# Tuning a minibinder against a Clostridium reactivase subunit

The target is a Clostridium protein of the glycerol dehydratase reactivase beta/small subunit family, or possibly one domain of it: MIGNSVEIPCIFVCLNNTKEPLLREILAGIEEEGIPYKLKNIEFSDETMQRCIHSEAQNSKIGIAIGIMNSRIILQYSKLKEENPLINLKLNLYEKEKARIVGCNAARLYKIMPFKDIELVDVDVIEKVRASVISALDKLNIKIS

The starting design is a 63-residue minibinder: NIEFNLETLARIAVKIAKKILEELLEEDEEDEDEDDEKYKKILANRRDSIVKLVKRILKKLFN

The site has two main patches. In one, target Tyr77, Leu80, Leu109, Tyr110, Ile112 and Phe115 form a largely nonpolar surface beside Lys79, meeting the early part of the binder's second helix. In the other, a target helix presents Val129, Val133 and Leu137 to both binder helices.

All the structures and binding effects here come from computation, and none has been measured. Each candidate is built on the best design so far, the incumbent, and compared with it.

## 1. Tyrosine at position 37

Is tyrosine in place of binder Glu37 beneficial, detrimental or neutral? Detrimental, by prediction, so the incumbent stays.

Glu37 opens the second helix and rests against target Ile112. A bulky ring may fit poorly there, but the candidate cannot be placed reliably on the target, so that is only an inference.

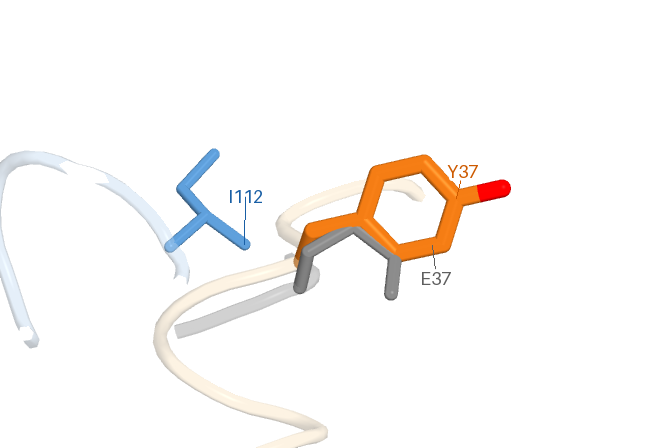
Tyrosine in place of binder Glu37 near target Ile112, with the old side chain gray, the new one orange and the target's residues blue. Here and below, any dashes link polar atoms that lie close in one sampled model; the text counts only contacts that most of the models share.

## 2. Positions 1 and 38

Which way does affinity move with methionine in place of binder Asn1 and isoleucine in place of Lys38? Neither way: predicted affinity is about the same, and the pair is not kept.

Position 1 hardly engages the target in either form. Binder Lys38 lies against target Ile64, Tyr77, Leu109 and Tyr110, while isoleucine meets Tyr77, Leu109 and Ile112. Aliphatic packing seems able to stand in for lysine here, even without a charge.

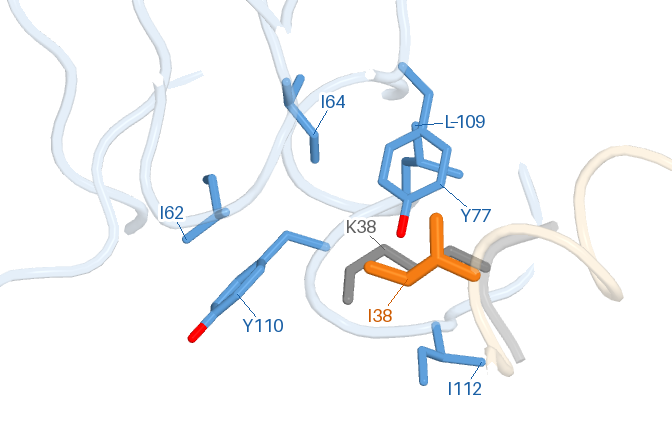
Isoleucine in place of binder Lys38, among target Ile64, Tyr77, Leu109, Tyr110 and Ile112.

## 3. Positions 26, 37, 42 and 57

Do alanine in place of binder Glu26, methionine in place of Glu37, leucine in place of Ile42 and glutamine in place of Ile57 favour binding or disfavour it? They strongly disfavour it in the model, and are dropped.

Binder Ile42 sits among target Tyr77, Leu80, Leu86 and Leu109, and binder Ile57 against target Val129, Arg130 and Val133. Reshaping one and making the other polar could disturb both patches, though no dependable structure emerges and no single substitution can be blamed.

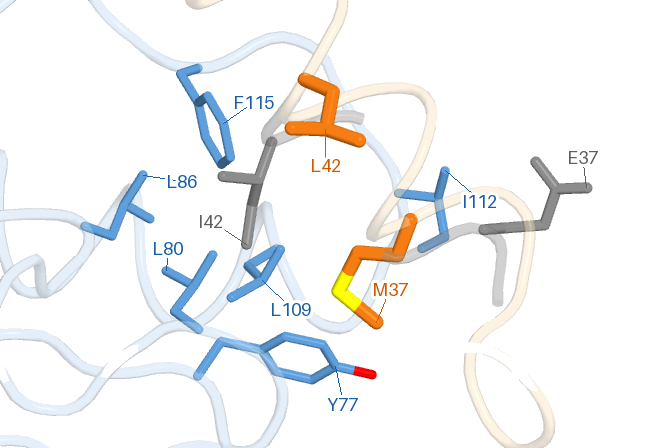
Leucine in place of binder Ile42 and methionine in place of Glu37, overlaid on the incumbent's pose near target Tyr77, Leu109 and Ile112.

## 4. Glutamate at position 38

Does the binder hold the target more poorly with glutamate in place of its Lys38? Yes, far more poorly by prediction, so lysine stays.

The candidate's placement is uncertain. Glutamate would bring a negative charge, on a shorter chain, into the nonpolar surroundings of target Tyr77 and Leu109, where shedding its water is probably costly.

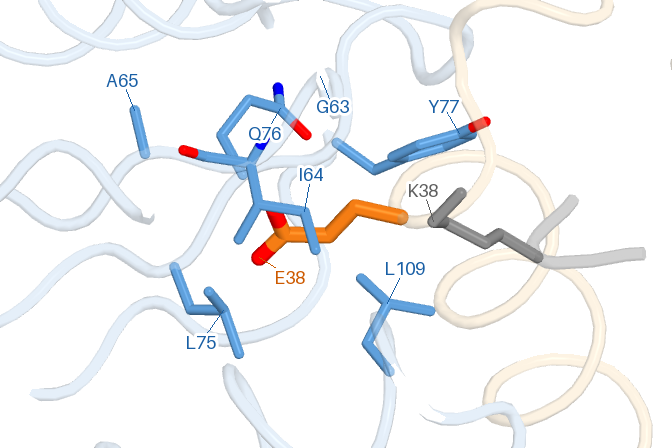
Glutamate in place of binder Lys38, overlaid on the incumbent's pose near target Ile64, Tyr77 and Leu109.

## 5. Positions 27 and 42

Are aspartate in place of binder Glu27 and leucine in place of Ile42 likely to harm binding? Yes, the predicted harm is large, and neither is kept.

Both look conservative, yet the model finds no convincing complex. Binder Glu27 has no lasting contact with the target, so suspicion falls on position 42, where leucine's different branching may fit badly against target Tyr77 and Leu109. Candidate 3 shares that leucine, but neither candidate isolates it.

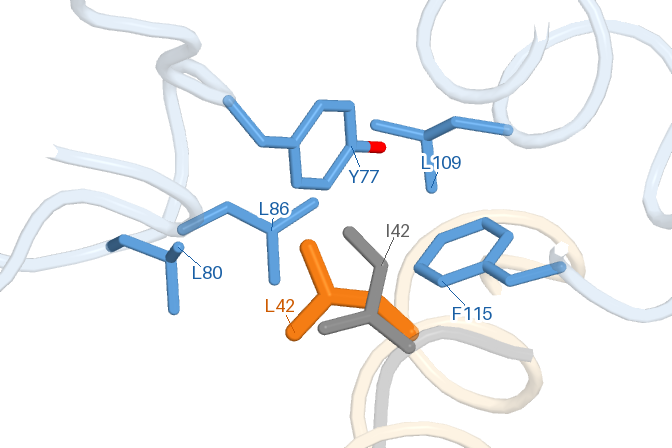
Leucine in place of binder Ile42, with target Tyr77, Leu80, Leu86, Leu109 and Phe115.

## 6. Positions 12, 15, 39 and 57

Is the binder better with leucine in place of its Ile12, glutamine in place of Lys15, methionine in place of Tyr39 and valine in place of Ile57? No, it is predicted to be comparable, and the incumbent stands.

Binder Met39 keeps the contact with target Leu80 and adds Tyr77 and Lys79. The smaller binder Val57 holds target Arg130 and Val133 but loses Val129. Positions 12 and 15 offer little contact either way, so small gains and losses may cancel.

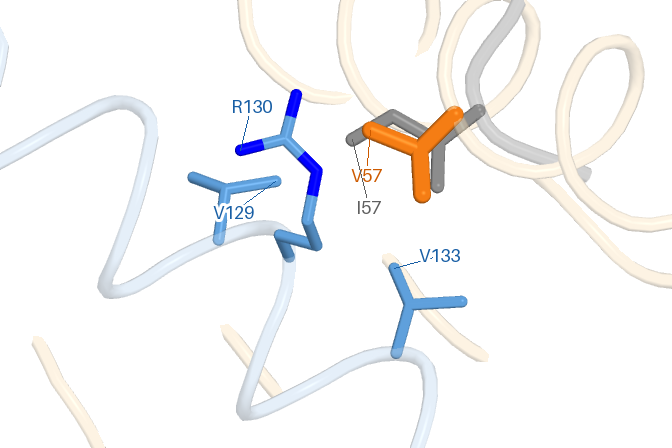
Valine in place of binder Ile57, beside target Val129, Arg130 and Val133.

## 7. Positions 19, 36, 38 and 62

Are tyrosines in place of binder Lys19 and Asp36, phenylalanine in place of Lys38 and valine in place of Phe62 beneficial, detrimental or neutral? Severely detrimental to computed binding, so all are discarded.

Binder Asp36 makes a hydrogen bond to target Tyr77 and a salt bridge with Lys79, while binder Phe62 covers target Leu137, Ile142 and Ile144. Tyrosine cannot form that bridge and valine offers less surface, but without a trustworthy pose the causes remain tangled.

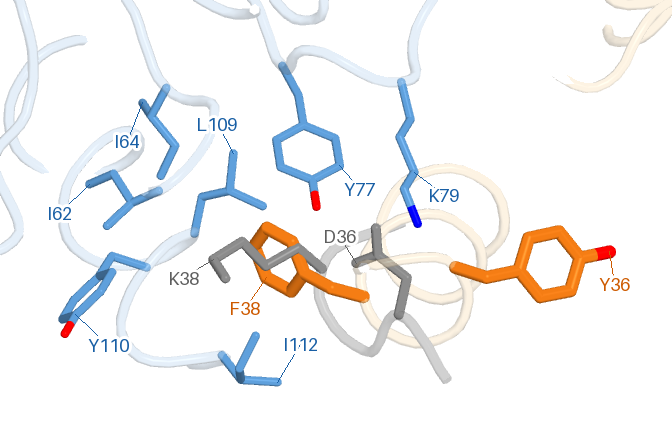
Phenylalanine in place of binder Lys38 and tyrosine in place of Asp36, overlaid on the incumbent's pose near target Tyr77, Lys79 and Tyr110.

## 8. Phenylalanine at position 38

In which direction does phenylalanine in place of binder Lys38 shift affinity on its own? Downward, by prediction, and it is not kept.

No reliable arrangement is found. Since isoleucine is tolerated in candidate 2, lost charge is an unlikely full explanation. A broad, rigid ring may simply suit the space by target Tyr77 and Tyr110 less well than an aliphatic chain.

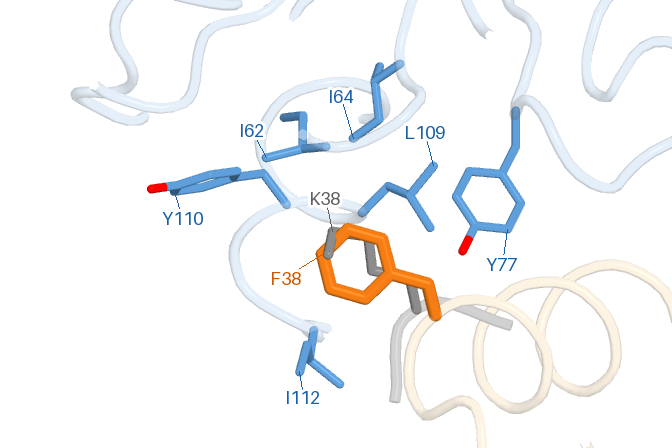
Phenylalanine in place of binder Lys38, among target Ile64, Tyr77, Leu109 and Tyr110.

## 9. Arginine at position 38

Does arginine in place of binder Lys38 favour binding or disfavour it? It favours predicted binding, and this candidate becomes the incumbent.

Arginine retains target Tyr77, Leu109 and Tyr110, trades Ile64 for Ile62 and Ile112, and hydrogen-bonds to the backbone of Leu109 and Tyr110. Its stem supplies packing while its guanidinium tip finds polar partners, which plausibly explains the gain.

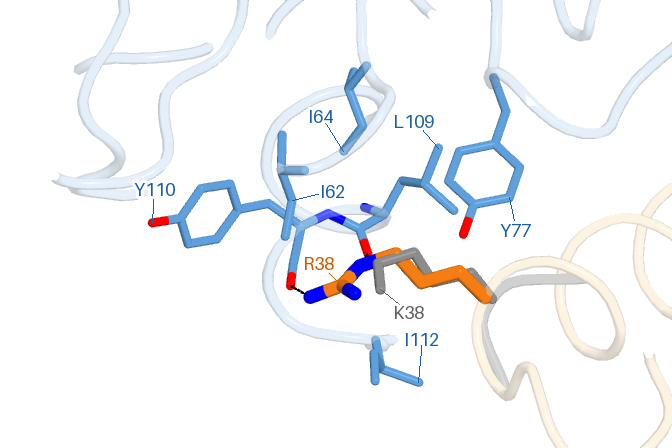
Arginine in place of binder Lys38, among target Ile62, Tyr77, Leu109, Tyr110 and Ile112.

## 10. Positions 46 and 56

Is binding poorer with aspartate in place of binder Arg46 and asparagine in place of Arg56? Yes, it is expected to be much poorer, so both arginines stay.

Binder Arg46 leans on target Leu80 and hydrogen-bonds to the backbone of Asn84 and Pro85, whereas binder Arg56 has no stable partner. Aspartate can reproduce neither the reach nor those bonds, making it the likelier cause, though the new contacts are unresolved.

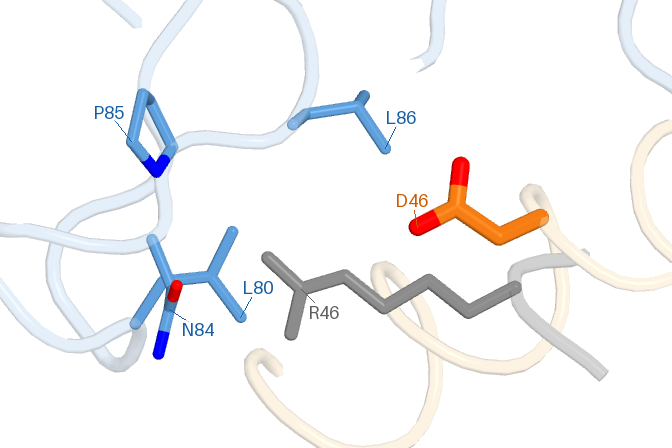
Aspartate in place of binder Arg46, overlaid on the incumbent's pose near target Leu80, Asn84, Pro85 and Leu86.

## 11. Positions 4, 27, 39 and 62

Is harm likely from glycine in place of binder Phe4, arginine in place of Glu27, tryptophan in place of Tyr39 and aspartate in place of Phe62? Yes, modelled binding weakens, and the incumbent remains.

Both binder phenylalanines touch target Ile142, so replacing them removes nonpolar cover. Tryptophan might also crowd target Lys79 and Leu80, where the tyrosine rests. The candidate does not settle into a clear pose, leaving either explanation open.

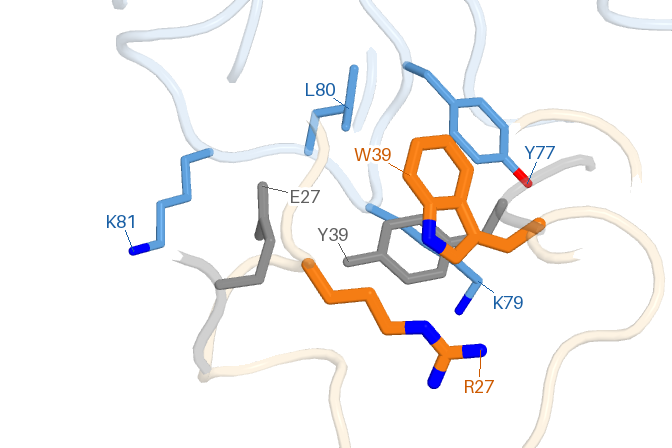
Tryptophan in place of binder Tyr39 and arginine in place of Glu27, with target Tyr77, Lys79, Leu80 and Lys81.

## 12. Positions 27, 38, 46 and 53

Do glutamines in place of binder Glu27 and Arg38, aspartate in place of Arg46 and methionine in place of Leu53 make a better binder? No, it is predicted to be far worse and is set aside.

Both replaced arginines hydrogen-bond to the target's backbone, and the aspartate repeats a substitution from candidate 10. Those are reasonable suspects, but there is no credible structure to check them against.

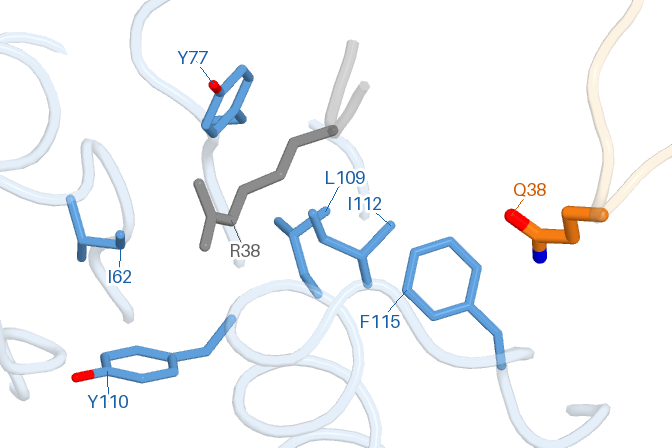
Glutamine in place of binder Arg38, overlaid on the incumbent's pose near target Tyr77, Leu109 and Tyr110.

## 13. Positions 12, 46, 49 and 54

Are leucine in place of binder Ile12, isoleucine in place of Arg46, threonine in place of Ser49 and alanine in place of Val54 beneficial, detrimental or neutral? Highly beneficial, by prediction, and all four enter the new incumbent.

The binder shifts on the target. Its Ile46 gives up arginine's contacts to lie against target Leu109 and Phe115. Its Thr49 reaches target Phe115 and Ile118, where serine had no steady partner. Binder Leu12 meets target Ala136, while binder Ala54 only grazes the target helix.

Elsewhere, binder Asp36 loses its bonds to target Tyr77 and Lys79, and the first helix gains contacts with target Lys81, Lys128 and Ser132. Better nonpolar packing may outweigh the lost polar bonds, but the credit belongs to the whole set.

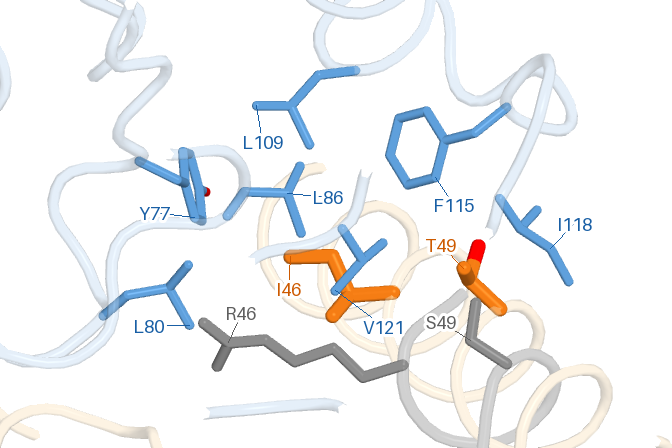
Isoleucine in place of binder Arg46 and threonine in place of Ser49, with target Leu80, Leu109, Phe115 and Ile118.

## 14. Positions 16 and 57

Where does affinity go with leucine in place of binder Ile16 and valine in place of Ile57? It is expected to stay about level, so neither is adopted.

Binder Leu16 adds target Ala136, but binder Val57 again loses target Val129, and binder Ile20 parts from target Lys128. The exchange looks roughly even.

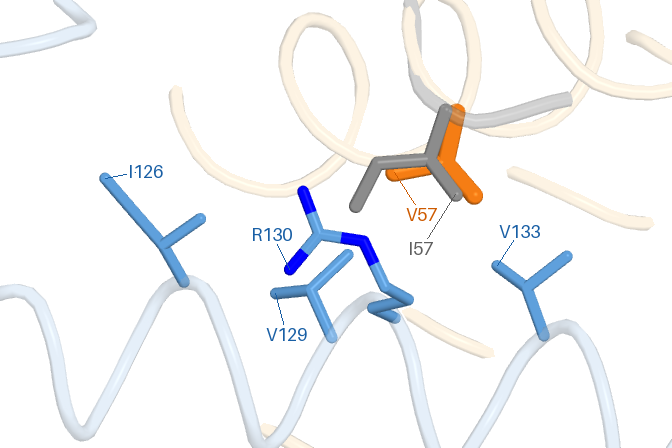
Valine in place of binder Ile57, with target Ile126, Val129, Arg130 and Val133.

## 15. Proline at position 26

Does proline in place of binder Glu26 favour binding or disfavour it? Neither, the model suggests, and glutamate stays.

This loop glutamate hydrogen-bonds to target His54 and Gln58 and pairs backbone to backbone with target Lys79. Proline merely brushes the Lys79 loop, and neighbouring binder Leu24 and Leu25 lose contacts too. The contacts do not explain why this costs so little.

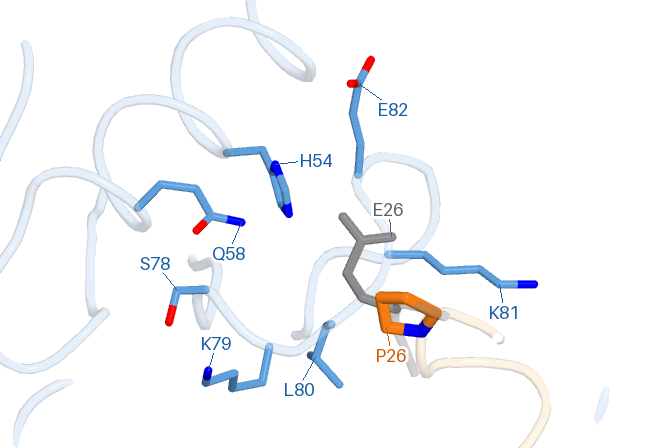
Proline in place of binder Glu26, near target His54, Gln58, Lys79, Leu80 and Lys81.

## 16. Positions 16 and 53

Does the binder hold the target more poorly with valine in place of its Ile16 and isoleucine in place of Leu53? No, it is predicted to bind more strongly, and it becomes the incumbent.

Binder Val16 keeps target Ser132 and Val133. Binder Ile53 keeps target Ile118, Val121 and Ile126 and adds Val129, while binder Leu12 now reaches target Leu137. A closer fit along the target helix seems likely, though the two substitutions cannot be separated.

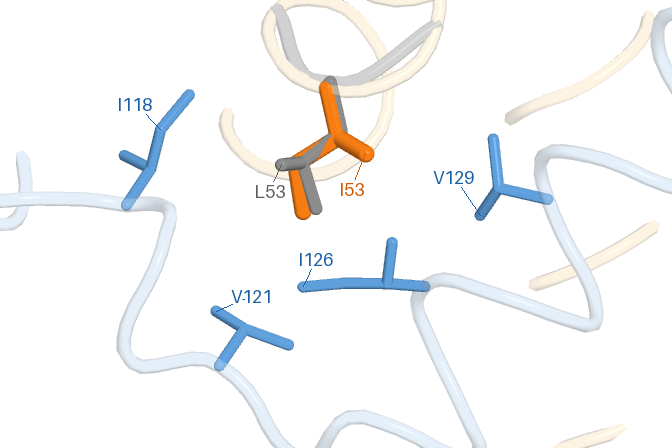
Isoleucine in place of binder Leu53, among target Ile118, Val121, Ile126 and Val129.

## What this target wants

The best design overall is candidate 16: NIEFNLETLARLAVKVAKKILEELLEEDEEDEDEDDERYKKILANIRDTIVKIAKRILKKLFN

It carries Leu12, Val16, Arg38, Ile46, Thr49, Ile53 and Ala54, and is predicted to bind far better than the start, with a confidently modelled interface.

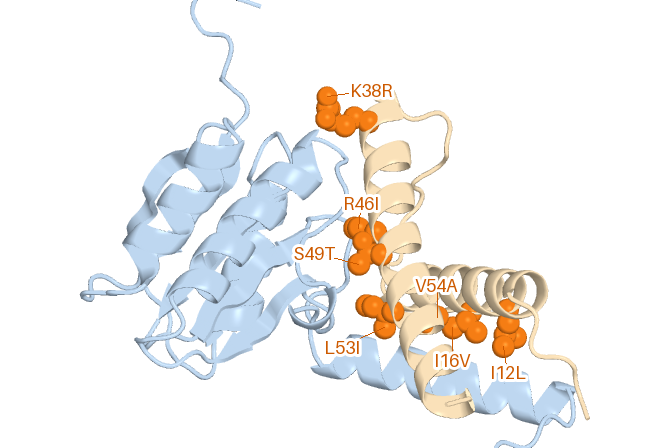
The final complex, with the target pale blue, the binder pale orange and side chains that differ from the start as orange spheres.

The predictions favour a mostly nonpolar, beta-branched face along the binder's second helix. Its Ile42, Ile46 and Thr49 cover target Tyr77, Leu109, Phe115 and Ile118, and its Ile53 and Ile57 continue the strip to target Val129 and Val133. Binder Leu12, Val16, Ile20, Leu58 and Phe62 add hydrophobic packing along the target helix. At binder position 38, arginine is preferred, apparently because it both packs and bonds to the backbone at target Tyr110. This is the only gain traced to a single substitution.

The predictions leave some freedom, including proline at binder position 26 and, alongside other changes, valine at 57. They argue against glutamate or phenylalanine at 38 and tyrosine at 37. Less certainly, because these appear only in combinations, they also favour avoiding leucine at 42, aspartate at 46, and small or charged replacements for Phe62.